Target, an acyl carrier protein from Campylobacterales: MDKENFKLLLKKANFNKRTFSQYLGLKYQSVNSWGNNGRNIPYWVESWLNLYIDNNRCKKIQEMLKDSGICK

Starting design, an 80-residue minibinder: LKKQLKFLKKDADGKDPEGLPPAAVAQMKQLIEEQLAGIKELKEIVKVLKKIAKNMKDKKEKKKAEKMIKQLEKEIKKLQ

Predicted complex (target, then binder):
Amino acid sequence: MDKENFKLLLKKANFNKRTFSQYLGLKYQSVNSWGNNGRNIPYWVESWLNLYIDNNRCKKIQEMLKDSGICK
Amino acid sequence: LKKQLKFLKKDADGKDPEGLPPAAVAQMKQLIEEQLAGIKELKEIVKVLKKIAKNMKDKKEKKKAEKMIKQLEKEIKKLQ
Repeated sequence: MDKENFKLLLKKANFNKRTFSQYLGLKYQSVNSWGNNGRNIPYWVESWLNLYIDNNRCKKIQEMLKDSGICK
Repeated sequence: LKKQLKFLKKDADGKDPEGLPPAAVAQMKQLIEEQLAGIKELKEIVKVLKKIAKNMKDKKEKKKAEKMIKQLEKEIKKLQ
């Protein structure tokens, strides 16, 4: 994945590089260097962010159904 | 979700564990478990909604319920 797609996925997940690094226990300097000067973004990052985003979407759907009185 | 399960299977085998920190593995496993539970819950809600819609007498409300059920099934497919 490229640097711009990484930034886009971070935004969709309501992260920035600092909060993402804190959430996963990564060094900020490592996360900040991803996509710069031959530093590849780790292969798992895209899949992890997509999973997190999908999990948020699932929770949002559940909240909407709860507010409508359909579920607990 | 299947994509993420494949990533974890590869890492568990230890054949190509490049750059995946142990904390990230644990959180990814937790997210997968939460997602599976969420999908299961949404599927149960769909069953309940289908029973309610089947017994609705008001045509306008029945049509609204059926539309919501279709949209919810579509969202469940995206999560899988």

The site on the target is mostly helical. At one end is an aromatic patch made of Y23, Y43, W44 and W48, with L24 alongside. The middle combines L51 and Y52 with the polar D54 and N55, and the far end runs past C58, I61, Q62 and L65 to the loop residues I70 and C71. The binder's helix 1 and the loop after it meet the aromatic end, helix 2 follows the length of the site, and helix 3 covers the far end.

Every structure here is a model, and every effect on binding is calculated rather than measured. Each trial is compared with the parent, the best design up to that point.

## Trial 1: L20F

L20F, in the binder's loop between helices 1 and 2, outperforms the starting design in silico. Both leucine and phenylalanine pack against target W44, but an aromatic ring probably offers the flat indole a better partner. Hydrogen bonds also appear from the binder's A24 backbone to target W48, and from binder Q35 to the target's D54 backbone. F20 is carried forward.

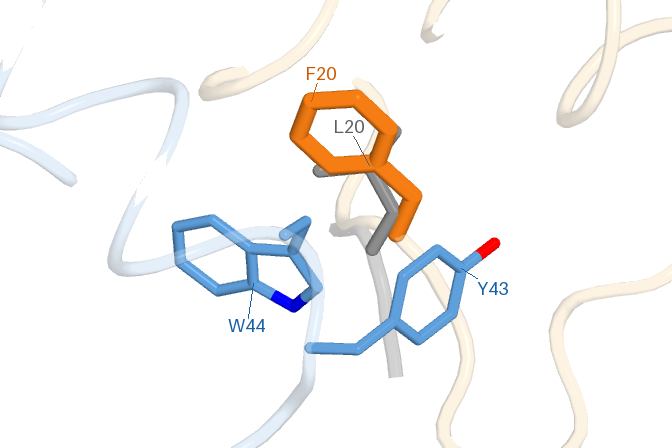
L20F beside target Y43 and W44, with the old side chain in gray, the new one in orange and target residues in blue. The close-ups each come from a single predicted structure, whose polar contacts are dashed; a bond that most other predictions lack is treated as absent in the text.

## Trial 2: Q4Y

Q4Y, in helix 1, gives a predicted loss. The glutamine hydrogen-bonds to the backbone of target S47 and rests against S47 and L51. Tyrosine keeps L51 but leaves S47, touching N50 and hydrogen-bonding to D54 instead. The bulkier ring may fit this spot less well despite its new partners. Q4 stays.

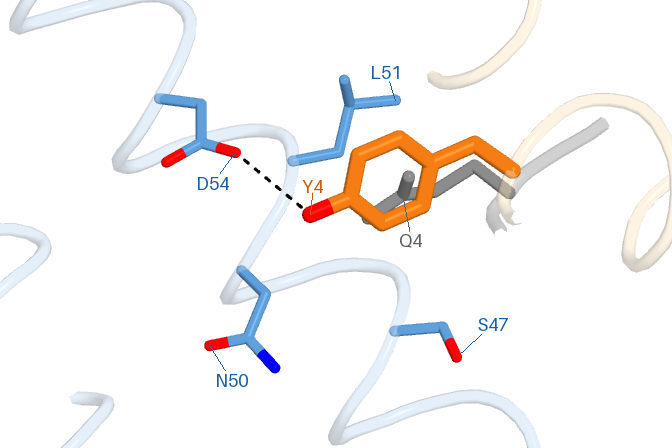
Q4Y with target S47, N50, L51 and D54.

## Trial 3: A24L

A24L, early in helix 2, underperforms in silico. The alanine sits against target L24 and W44, with its backbone hydrogen-bonded to W48. Leucine touches both tryptophans but loses that bond and the contact with target L24. A larger side chain plausibly keeps the helix from settling close to the aromatic patch, and the parent retains alanine.

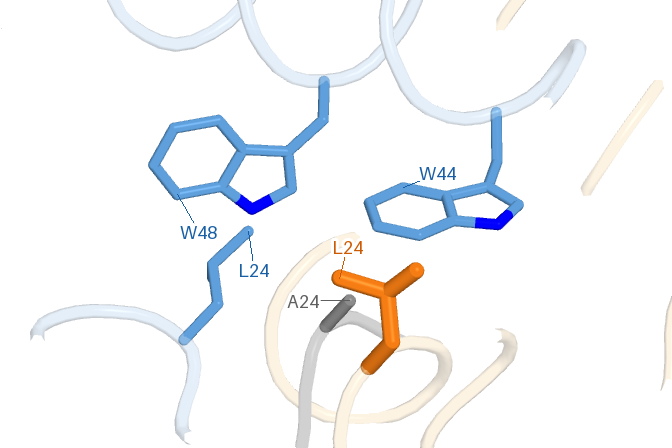
The binder's A24L among target L24, W44 and W48.

## Trial 4: E75D

E75D, in helix 3, leaves predicted binding about the same. Aspartate preserves both the negative charge and the contact with target I61, so glutamate's extra methylene seems to matter little. The substitution is not kept.

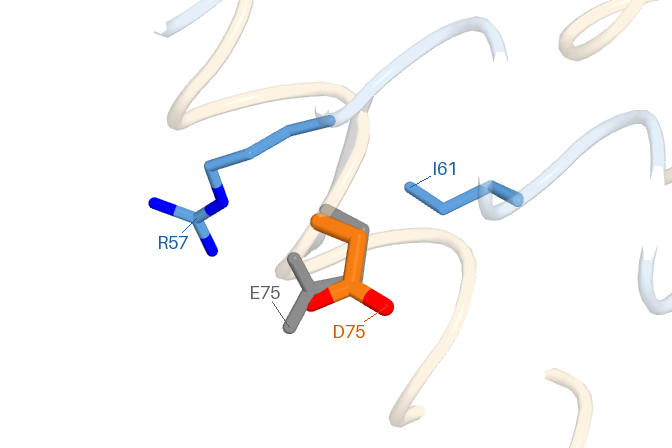
E75D near target R57 and I61.

## Trial 5: L79T

With L79T, near the end of helix 3, the predicted loss is large. Leucine lies against target D54, R57 and C58, whereas threonine only grazes R57. Binder E41 also loses its hydrogen bond to target Q62, and binder L42 loses contact with I61, though new hydrogen bonds form elsewhere. The long nonpolar side chain likely anchors this end of the binder in a way that short, polar threonine cannot. L79 remains.

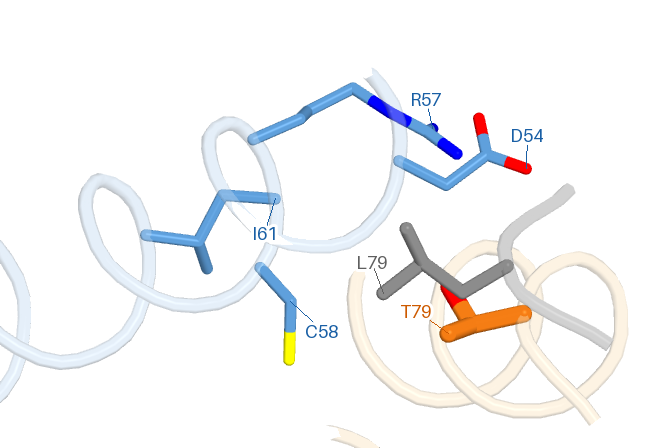
L79T facing target D54, R57, C58 and I61.

## Trial 6: L31Q

L31Q, in helix 2, underperforms the parent in silico. Leucine sits at the center of the interface, touching target W48, L51, Y52 and N55. Glutamine holds only L51 and Y52. An amide is probably a poor match for these largely nonpolar surroundings, where it sheds water without making a hydrogen bond to the target. Leucine is retained.

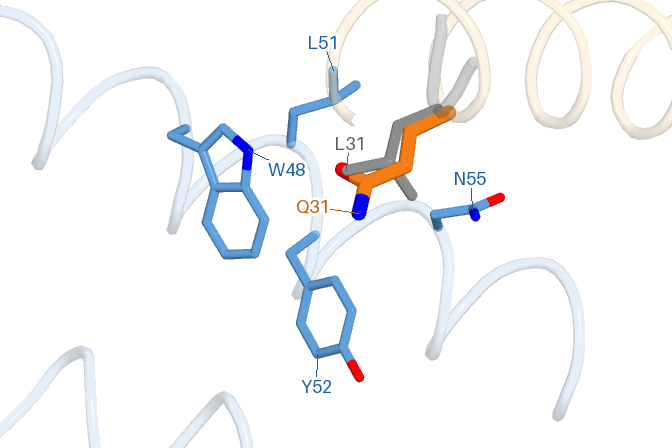
L31Q with target W48, L51, Y52 and N55.

## Trial 7: Q27T

Q27T, a turn earlier in helix 2, brings a predicted gain. Glutamine hydrogen-bonds to target Y23 and packs against Y23 and W48. Threonine gives up Y23 and both packs against and hydrogen-bonds to W48. A compact side chain with a methyl and a hydroxyl may suit the indole well, and it has less flexibility to lose on binding. T27 joins the parent.

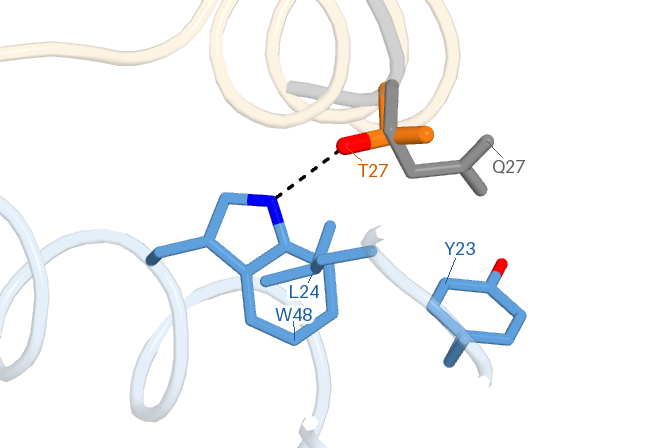
Q27T beside target Y23, L24 and W48.

## Trial 8: Q4Y

Q4Y, now on the parent carrying T27, underperforms in silico. This time the tyrosine touches target S47 as well as N50 and L51, and it again trades the hydrogen bond to the S47 backbone for one to D54. As in trial 2, binder Q35 loses its bond to the D54 backbone. Losses on both parents suggest that tyrosine itself fits poorly, even when it adds contacts. Q4 stays.

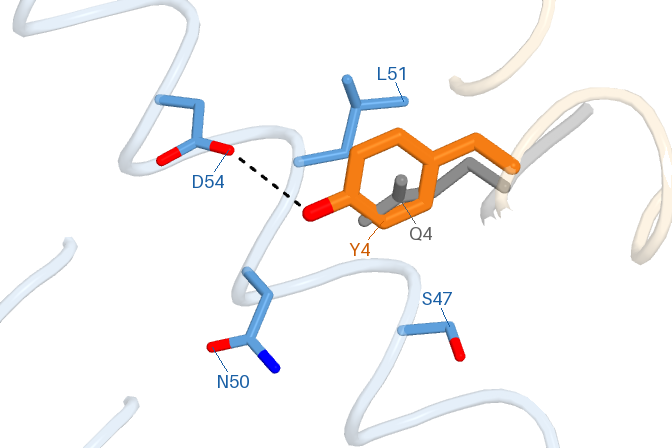
Q4Y on the T27 parent, with target S47, N50, L51 and D54.

## Trial 9: E41F

Predicted binding is essentially unchanged by E41F, farther along helix 2. Glutamate's hydrogen bond to target Q62 gives way to ring packing against Q62 and C71. The added nonpolar contact may roughly offset the lost polar one. The parent keeps E41.

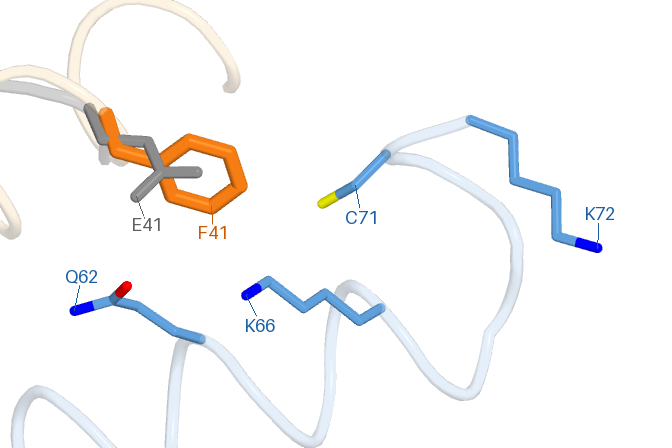
E41F near target Q62, K66, C71 and K72.

## Trial 10: L31M

L31M performs on a par with the parent in silico. Methionine reaches the same target residues as leucine: W48, L51, Y52 and N55. Together with L31Q, this suggests that the position needs nonpolar bulk more than one exact shape. Leucine remains in place.

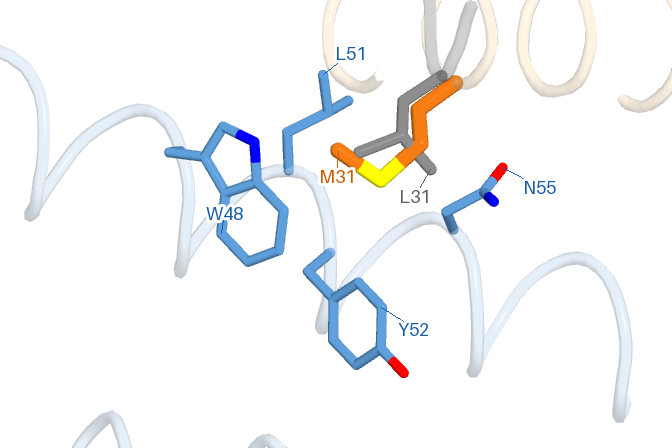
L31M among target W48, L51, Y52 and N55.

## Trial 11: A23K/Q35M/E41F

A23K/Q35M/E41F, all in helix 2, outperforms the parent in silico. Lysine at binder position 23 packs against target L24, which alanine hardly reaches. At position 35, methionine lies against target D54 and N55 in place of glutamine's hydrogen bonds to them, and binder E34 picks up a bond to N55. F41 again exchanges the bond to target Q62 for packing on Q62 and C71.

E41F alone makes no clear difference on this parent, so the gain presumably involves one or both of the other substitutions, or the combination. Their shares cannot be separated, and all three are carried forward.

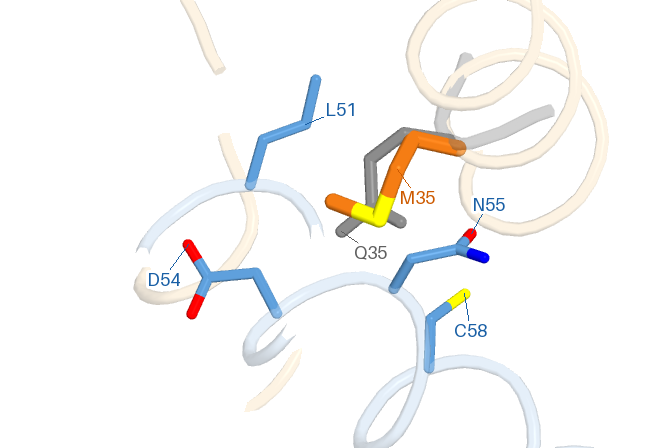
Q35M with target L51, D54, N55 and C58.

## Trial 12: G38M

G38M, in the middle of helix 2, underperforms by a wide margin in silico. Glycine makes only marginal contact with target C58 and Q62. Methionine packs against both and against K59, but binder L31 loses its contact with target W48. The helices probably pass too closely here for a long side chain, which would disturb the fit farther along. G38 is retained.

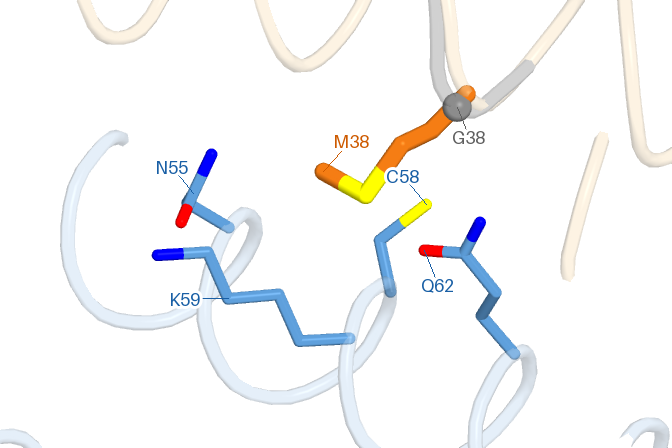
G38M opposite target N55, C58, K59 and Q62.

## Trial 13: K23R

K23R yields neither a predicted gain nor a loss. Arginine keeps lysine's positive charge and its packing against target L24, and adds a hydrogen bond to the target's Y23 backbone. At the rim of the site, such a bond may be worth little more than one to water. The parent keeps K23.

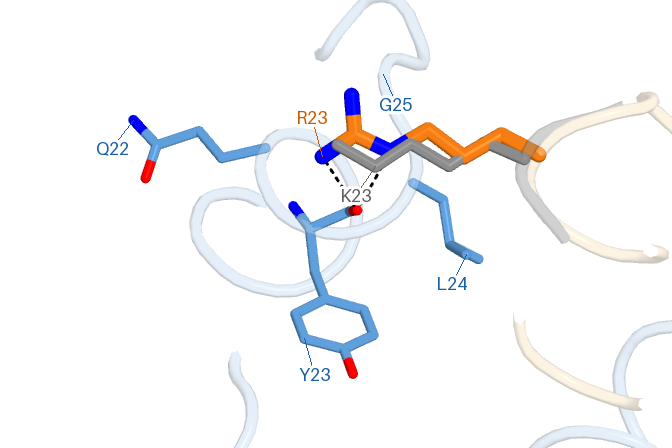
The binder's K23R beside target Q22, Y23, L24 and G25.

## Trial 14: P17E

P17E, in the binder's loop, is about neutral in silico. Proline touches target Y43, while glutamate makes no lasting contact with the target. The proline's contact therefore seems to contribute little, though with nothing gained the substitution is dropped.

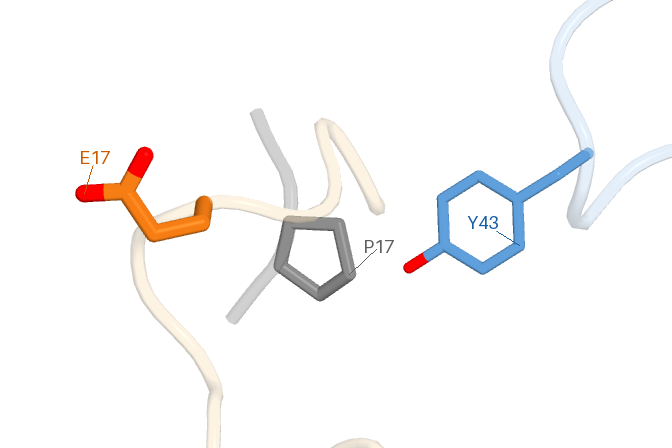
P17E near target Y43.

## Trial 15: D11H

A predicted gain follows D11H, in helix 1. Aspartate only brushes target Y43, whereas histidine packs against it, and a ring is plausibly a better neighbor for tyrosine than a short carboxylate. Binder D16 also gains a hydrogen bond to Y43, and binder T27 and I45 pick up target L24 and C71, respectively. The gain comes even though binder Q4 loses its bond to the target's S47 backbone and binder P21 leaves L26. H11 is carried forward.

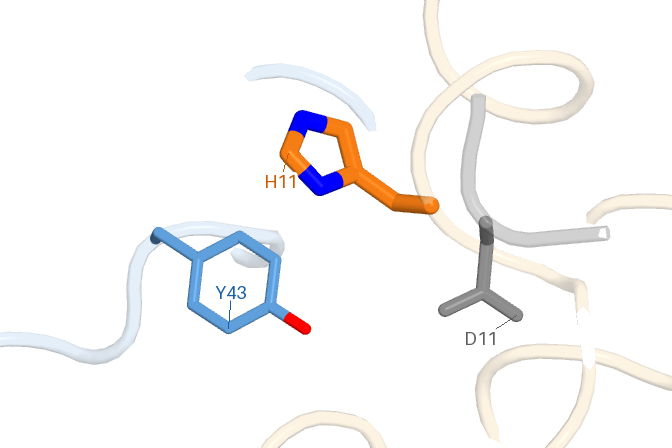
D11H beside target Y43.

## Trial 16: M35F

M35F, in helix 2, results in a predicted loss. Methionine lies across target L51, D54 and N55. Phenylalanine keeps D54 and N55, adds C58 and a hydrogen bond from its own backbone to N55, but loses L51. A flexible chain may follow this surface better than a rigid ring. M35 stays.

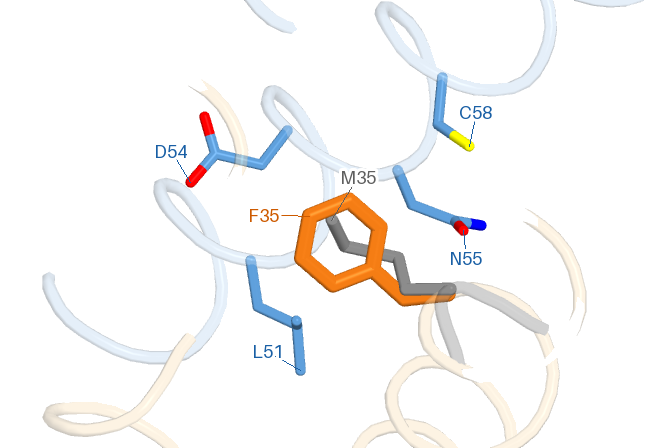
M35F with target L51, D54, N55 and C58.

## Final design

The best design is the one from trial 15, carrying D11H/L20F/A23K/Q27T/Q35M/E41F. It far outperforms the starting design in silico, and its interface is predicted with confidence.

Final sequence: LKKQLKFLKKHADGKDPEGFPPKAVATMKQLIEEMLAGIKFLKEIVKVLKKIAKNMKDKKEKKKAEKMIKQLEKEIKKLQ

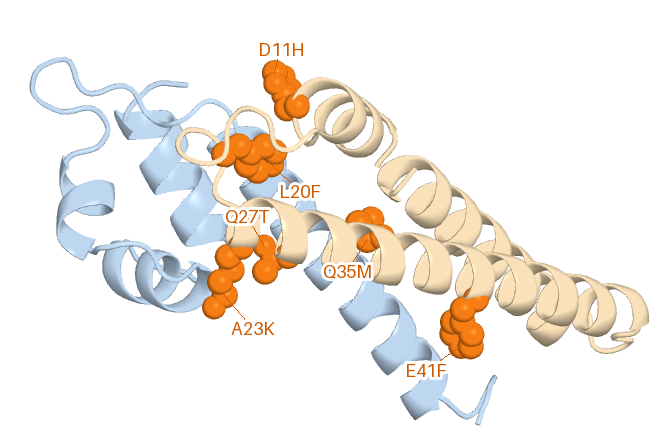
The final complex, with the target in pale blue, the binder in pale orange and side chains that differ from the start as orange spheres.

## What the target wants

At the aromatic end, the predictions favor rings and a close approach. Binder H11 meets target Y43, F20 meets W44, and the compact T27 packs against and hydrogen-bonds to W48. Alanine is favored over leucine at binder position 24.

In the middle, they favor leucine or methionine over glutamine at binder position 31, against target W48, L51 and Y52. Methionine is preferred to phenylalanine at position 35, and glutamine to tyrosine at position 4. At the far end, the two large predicted losses argue for keeping glycine at binder position 38 and leucine at 79, both near target C58. Binder I45, L49 and L72 cover target L65, I70 and C71 in the model, but their preferences are untested.

Binder positions 17, 41 and 75 tolerate the substitutions tried, and lysine and arginine serve about equally at 23. The predictions weigh against adding bulk where the binder already lies close, as at 24 and 38, and against replacing the leucines at 31 and 79 with polar residues. Extra contacts or hydrogen bonds do not by themselves ensure a predicted gain.